# Redesigning a minibinder for the Helicobacter MaoC domain protein dehydratase (enoyl-CoA hydratase)

Target sequence: MLKTYRFADLFEGLEESFSLDLTPQHLQNFSALSGDHNPLHTDPTYAKEKGFKGCVVHGMLHSAYYSTLVGMHLPGKYALFQGIKVAFKNPLYAPANLRVWGKITHCNASFKTIEISAGIDALIGGGGGSYV

Starting binder: MMTLEEIKERGEREAERLVEEFLEENPDVDPEDVLVSSHVRELDEDEDEARFRVAVADDEDGRVAKIHVRRRAKRVDDDGELYELTVELGTRQR

In silico complex, binder last:
Amino acid sequence: MLKTYRFADLFEGLEESFSLDLTPQHLQNFSALSGDHNPLHTDPTYAKEKGFKGCVVHGMLHSAYYSTLVGMHLPGKYALFQGIKVAFKNPLYAPANLRVWGKITHCNASFKTIEISAGIDALIGGGGGSYV
Amino acid sequence: MMTLEEIKERGEREAERLVEEFLEENPDVDPEDVLVSSHVRELDEDEDEARFRVAVADDEDGRVAKIHVRRRAKRVDDDGELYELTVELGTRQR
């Protein structure tokens, strides 16, 4: 559901989250969309040879859900996403149930910008890693 | 070693210096259109998985400031706490 927070509605500590089911089809679609056909993401034999459980979710597919967080939830409609820094700590595998969360850490009235701290948690049934 | 308040004060002086430098380099810019900010945020090394900067374009015209300079630096206070100092300069759209 599209949120419509205005700057005056936003404050430090405000949180938003959503959940989704990440499927193997999402990996295929992202490879096709992005052109990233690296065998780490597409070839389970290759991925296992490299020490992974199977095909690894693209770091940028994992991060794509942050676009949903910002553009739909926090702040939603009026968002202009200006910058992102991400560290990929653990491999992620499909299928997975994911929870995407974000929390405002600073509101800058001079620029009408917010800073958000965020993460993605993998929940029961999906596999892989967890994130802090 | 600096206290947190000294880190904040240094950031404000850096912001003032940045405005002076910007106006000197950009004499056509109206000083009333210059925006600057200085902000200090405590860092937890284990908590920096993802961070975003988002402008909120919520007025009728959807205007946002144009950012010209963004500087970030890590600072440690006299108690050993880690902070990030951010100084930004931009111009408002008219």

All structures and binding effects described here are predicted by computation, not measured.

## Val36→Phe and Val54→Ile

Binder Val36, in strand 1, grazes target Ser110 and Phe111, while Val54, in strand 2, rests against target Val70, Pro75 and Ala79. With both enlarged, the modelled interface is essentially unchanged, so the starting design remains the incumbent. Phe36 makes a backbone hydrogen bond to target Ser110, and Ile54 adds packing with Phe81, Ile114 and Ile116, without evident benefit.

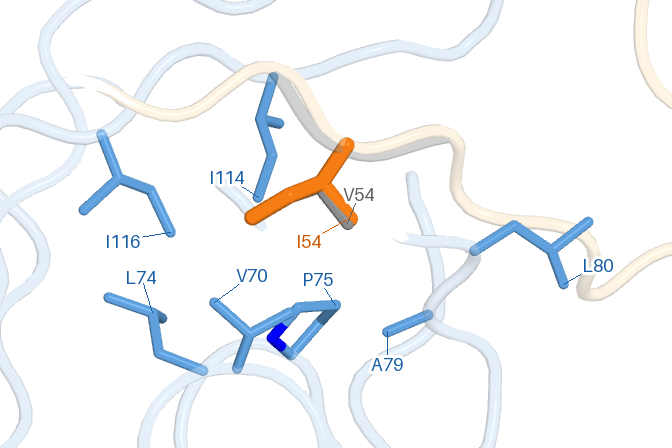
Val54→Ile near target Val70, Pro75, Ala79 and Ile116, with the old side chain gray, the new one orange and target residues blue. Dashes in these pictures mark polar contacts in a single prediction; the text goes by what most predictions agree on, which may be fewer bonds.

## Arg51→Tyr

Binder Arg51, in strand 2, pairs with target Lys85 through its backbone alone. The modelled interface improves, and this candidate becomes the incumbent. Tyrosine keeps the pairing, hydrogen-bonds to target Thr105 and Glu115, and lies against both, as well as Ile116 and Ser117. A rigid ring with a polar tip probably suits this partly polar surface.

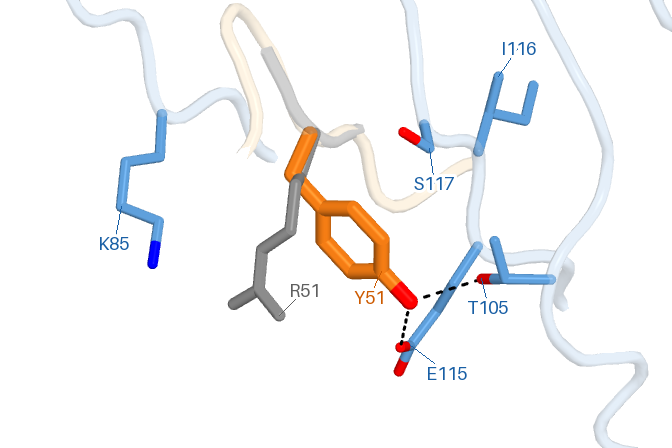
Arg51→Tyr with target Lys85, Thr105, Glu115, Ile116 and Ser117.

## Glu47→Gly and Phe52→Ala

The backbone of binder loop residue Glu47 hydrogen-bonds to target Lys89. Phe52, in strand 2, fills a hydrophobic site that includes target Tyr66, Val70, Phe81, Ile84 and Ile116. Trimming both improves the modelled interface, and the pair is carried forward.

Ala52 retains contact with target Phe81 and Ile84 and the backbone pairing with Ile116, while binder Asp46 takes over the bond to Lys89. Reduced crowding or a more pliable loop could be responsible, but neither change is isolated.

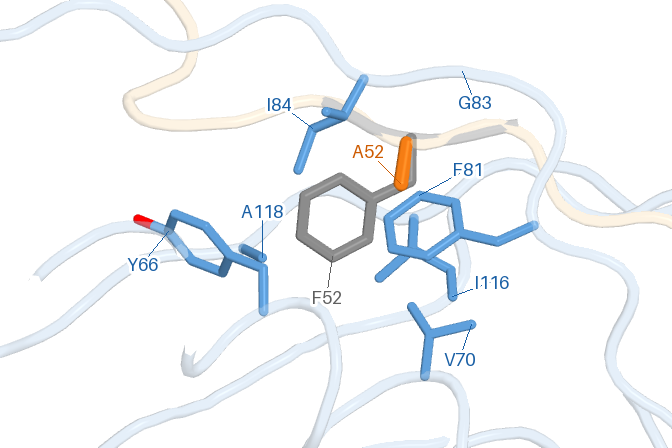
Phe52→Ala among target Tyr66, Val70, Phe81, Ile84 and Ile116.

## Ala50→His and Ala55→Asn

In binder strand 2, Ala50 nestles against target Tyr66, Ile84 and Ala118, and Ala55 touches target Gln82. The modelled interface deteriorates sharply, and the incumbent stands. His50 hydrogen-bonds to target Tyr66, and Asn55 to the backbone of Phe111 and Lys112. However, the binder loop preceding position 50 loses its bonds to target Ala87, Lys89 and Ser117, perhaps displaced by the histidine.

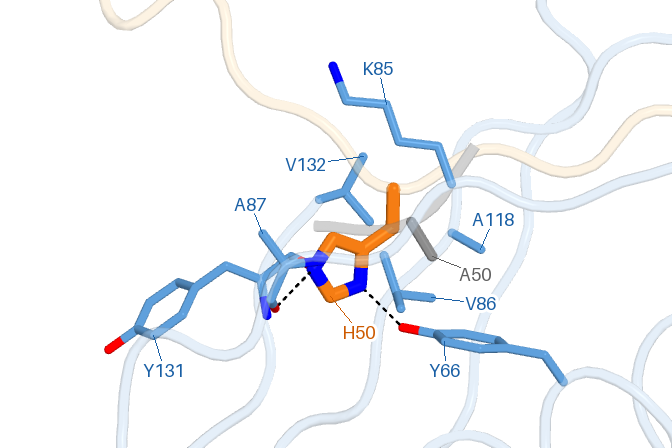
Ala50→His beside target Tyr66, Val86, Ala87 and Ala118.

## Ala52→Leu

Binder Ala52 touches target Phe81 and Ile84. With leucine the modelled interface deteriorates, so alanine stays. Leu52 also reaches target Tyr66, Ile116 and Ala118, but binder Ala50 trades its contact with Ile84 for one with Val86. The added bulk may disturb how the strand sits.

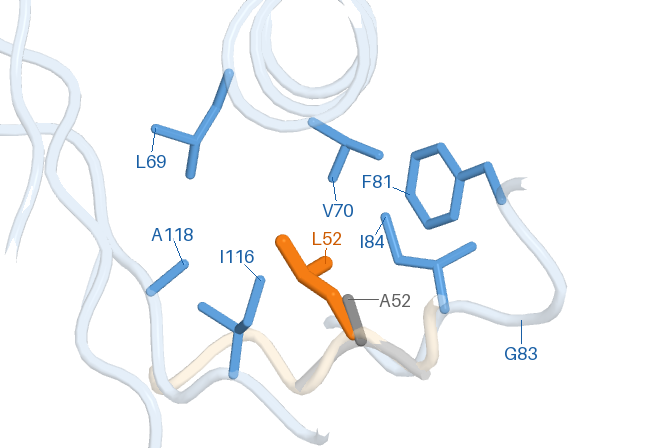
Ala52→Leu among target Phe81, Ile84, Ile116 and Ala118.

## Ala55→Arg

Binder Ala55 pairs its backbone with target Leu80 and leans on Gln82. This candidate is set aside because the modelled interface deteriorates. Arginine adds packing against Leu80 but finds no salt bridge, so confining a long, charged side chain may cost more than it returns.

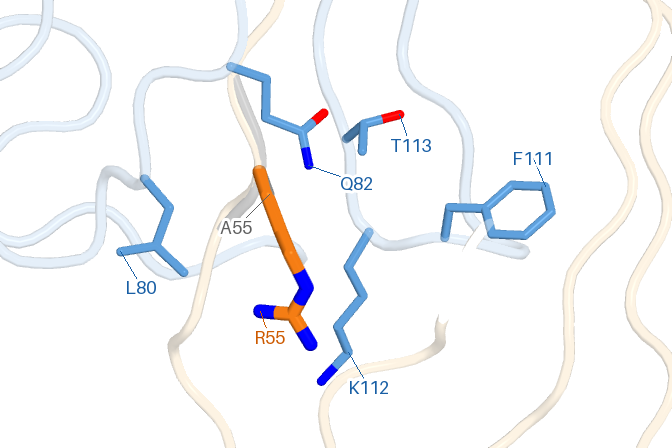
Ala55→Arg near target Leu80, Gln82 and Lys112.

## Tyr51→Gly and Asp58→Phe

Binder Tyr51 bonds to target Thr105 and Glu115. Loop residue Asp58 forms a salt bridge with target Lys112 and hydrogen bonds with Arg6 and Phe7. Replacing both makes the modelled interface deteriorate severely, and neither change is kept.

The binder shifts, and Gly51 pairs with target Ala87 and Ala118 instead of Lys85. Phe58 lodges among target Tyr5, Phe7, Leu10 and Tyr78, but this packing apparently cannot offset the lost tyrosine contacts and salt bridge.

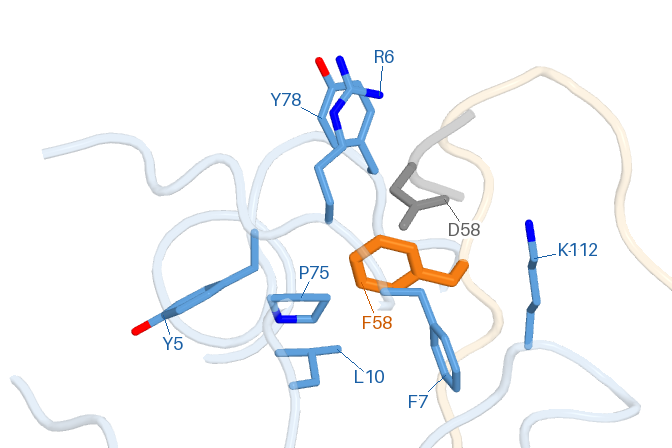
Asp58→Phe near target Arg6, Phe7, Tyr78 and Lys112, with the old binder laid onto the new pose.

## Ala50→Leu and Ala57→Asp

Binder Ala50 fits against target Tyr66, Ile84 and Ala118, while Ala57, just beyond strand 2, touches Leu80 and pairs with Tyr78. A large deterioration of the modelled interface follows, leaving the incumbent in place. Asp57 keeps the alanine's contacts, but Leu50 turns toward target Val86 and Ala87, and the preceding loop again loses its bonds. Crowding at position 50 is a plausible cause.

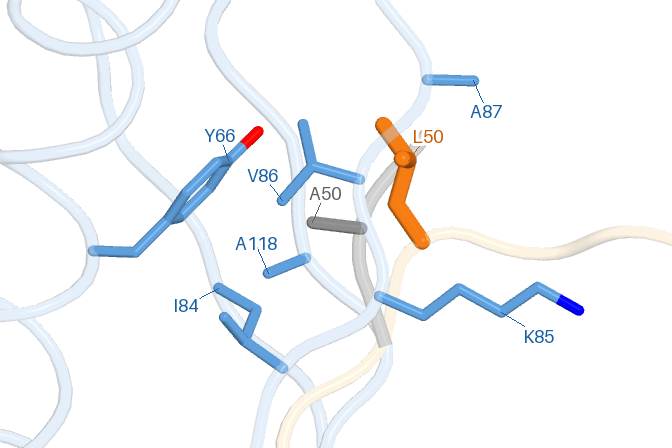
Ala50→Leu beside target Tyr66, Ile84, Val86 and Ala87.

## Glu49→Gln and Ile67→Thr

Binder loop residue Glu49 contacts target Ala87, Gly119 and Ile120, and Ile67, in strand 3, rests on target Phe111. The modelled interface improves, making this candidate the incumbent. Gln49 preserves the glutamate's contacts, whereas Thr67 only brushes Phe111. Binder Glu88 loses a hydrogen bond to target Asn108 but also escapes the like charge of Glu115. Reduced repulsion may help, though neither change can be credited alone.

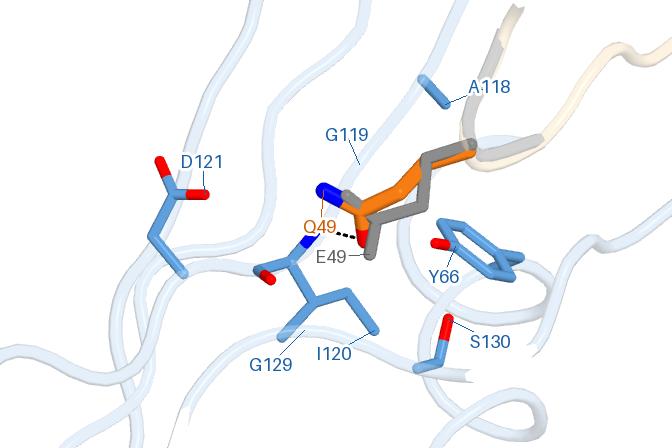
Glu49→Gln near target Gly119, Ile120 and Asp121.

## Asp48→Asn and Ala57→Glu

Binder loop residue Asp48 hydrogen-bonds to target Ser117, and Ala57 touches target Leu80 and Tyr78. Here the modelled interface deteriorates greatly, and both changes are dropped. Asn48 keeps its bond. Glu57 forms a salt bridge with target Arg6, but binder Asp58 loses its hold on Arg6 and Phe7, suggesting that the adjacent acids compete.

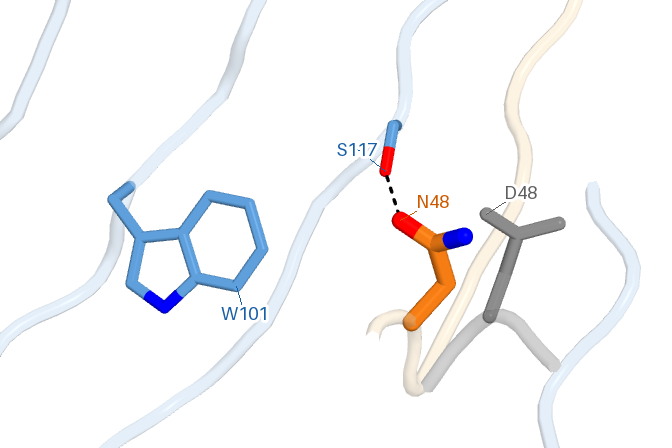
Asp48→Asn with target Trp101 and Ser117.

## Ala50→Glu

The methyl group of binder Ala50 sits against target Tyr66, Ile84 and Ala118. This single change makes the modelled interface deteriorate sharply, so alanine is retained. Glu50 hydrogen-bonds to target Tyr66 and Ala87 but abandons Ile84, while binder Gln49 loses Gly119 and Ile120. Aromatic, aliphatic and acidic replacements all unsettle the adjoining loop, which points to size as the shared problem.

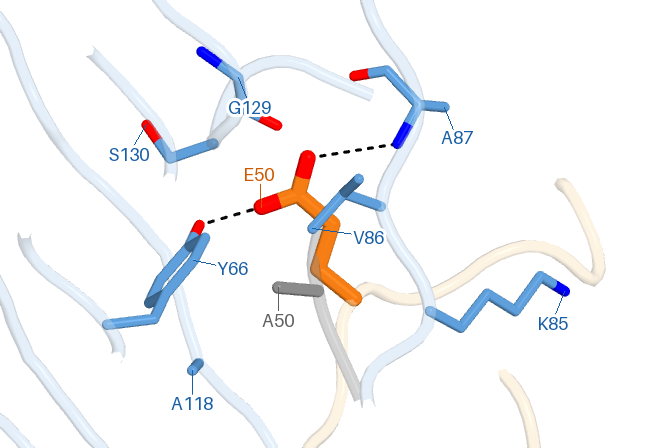
Ala50→Glu beside target Tyr66, Val86, Ala87 and Ala118.

## Asp48→Asn and Ala52→Leu

Binder Asp48 bonds to target Ser117, and Ala52 meets target Phe81 and Ile84. The modelled interface deteriorates, and the incumbent holds. Asn48 loses its bond, and Leu52 extends to target Tyr66, Ile116 and Ala118. Binder Ala50 gives up packing with Ile84 and Ala118, and Tyr51 its bond to Thr105, consistent with a disturbed strand.

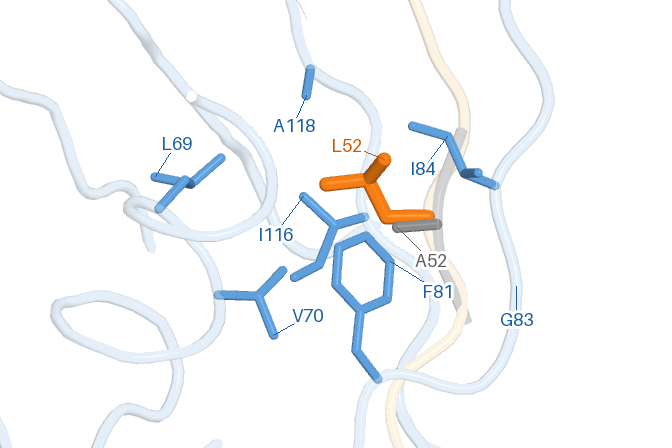
Ala52→Leu with target Val70, Phe81, Ile84 and Ile116.

## Ala52→Leu with Gln49 and Thr67 in place

Binder Ala52, still touching target Phe81 and Ile84, is now changed alone in the present incumbent. Again the modelled interface deteriorates, and leucine is not adopted. It spreads across the hydrophobic site as before, but binder Ala50 loses target Ile84, and binder Arg72 loses its salt bridge with Glu115. Local gains seem to be paid for elsewhere.

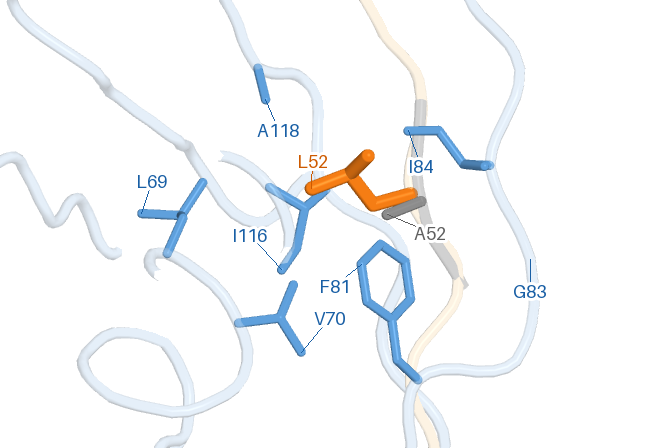
Ala52→Leu near target Phe81, Ile84 and Ala118.

## Ala52→Leu and Lys66→Pro

Binder Ala52 contacts target Phe81 and Ile84, whereas binder Lys66, in strand 3, has no lasting contact with the target. The modelled interface deteriorates severely, and the candidate is discarded. Leu52 makes its usual contacts and Pro66 no stable ones, while the loop at binder Asp48 and Gln49 rearranges. Proline lacks a backbone amide hydrogen and may distort the binder's sheet, compounding the leucine's cost.

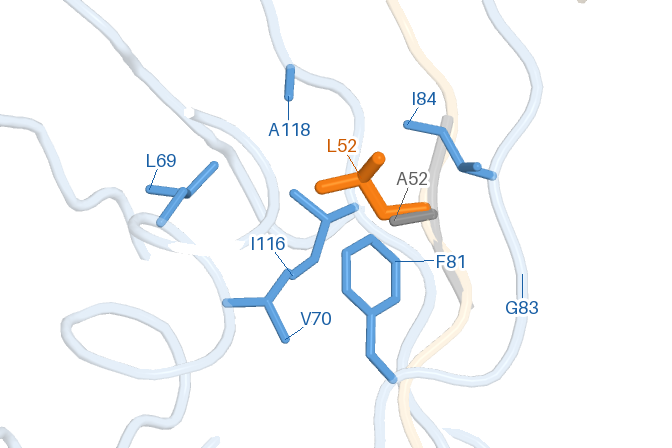
Ala52→Leu amid target Leu69, Val70, Phe81 and Ile84.

## Leu35→Val and Ala52→Leu

Binder Leu35, in strand 1, rests on target Phe111, and Ala52 on Phe81 and Ile84. Together the changes cause a large deterioration of the modelled interface, and the incumbent remains. Val35 still touches Phe111, and the other contacts resemble those with Leu52 alone. They do not explain the steeper decline, although valine may cover the ring less well.

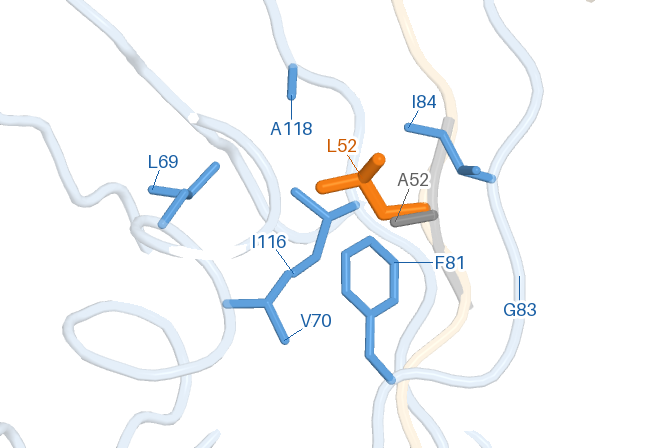
Ala52→Leu beside target Phe81, Gly83, Ile84 and Ile116.

## Asp48→Asn

Binder Asp48 hydrogen-bonds to target Ser117. When it alone is changed, the modelled interface deteriorates, so aspartate stays. Asn48 retains the bond, leaving no obvious explanation in the contacts. A charged carboxylate may simply be the better acceptor.

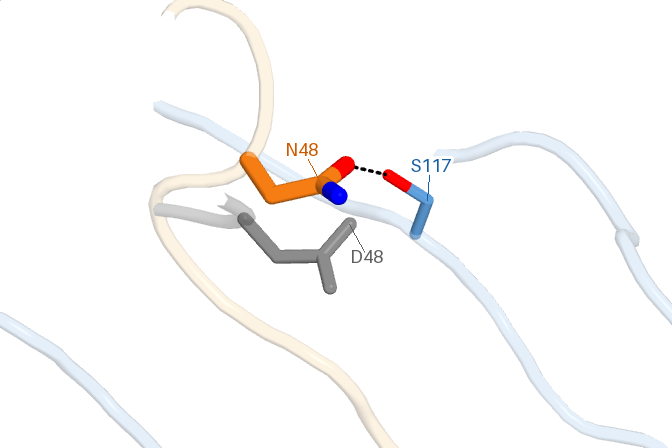
Asp48→Asn next to target Ser117.

## What the target wants from a binder

The best design carries Glu47→Gly, Glu49→Gln, Arg51→Tyr, Phe52→Ala and Ile67→Thr. Its interface is confidently predicted and, in the model, greatly improved over the start.

Final binder: MMTLEEIKERGEREAERLVEEFLEENPDVDPEDVLVSSHVRELDEDGDQAYARVAVADDEDGRVAKTHVRRRAKRVDDDGELYELTVELGTRQR

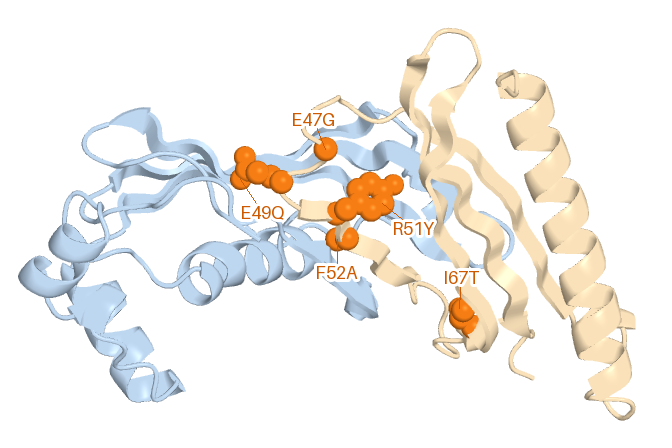
The final complex, with the target pale blue, the binder pale orange and the side chains that differ from the start as orange spheres.

The predictions favor a binder whose strand 2 and flanking loops, residues 49 to 57, pair through the backbone with target segments 78 to 87 and 112 to 118. Along this stretch they favor alanine at 50 and 52, facing target Ile84, and at 55, beside Gln82. Binder position 51 is best served by tyrosine reaching target Thr105 and Glu115, while 54 appears to accept valine or isoleucine.

At the edges, the favored design keeps binder Asp48 on target Ser117, Asp58 on Arg6 and Lys112, and Leu35 on Phe111. The evidence for Asp58 and Leu35, as for Gly47, Gln49 and Thr67, comes only from paired changes.

The predictions discourage larger side chains at binder positions 50, 52 and 55 and, less certainly, an acid at 57 or proline at 66. On this target, extra contacts seem worthwhile only when they leave the paired strand and its loops well seated.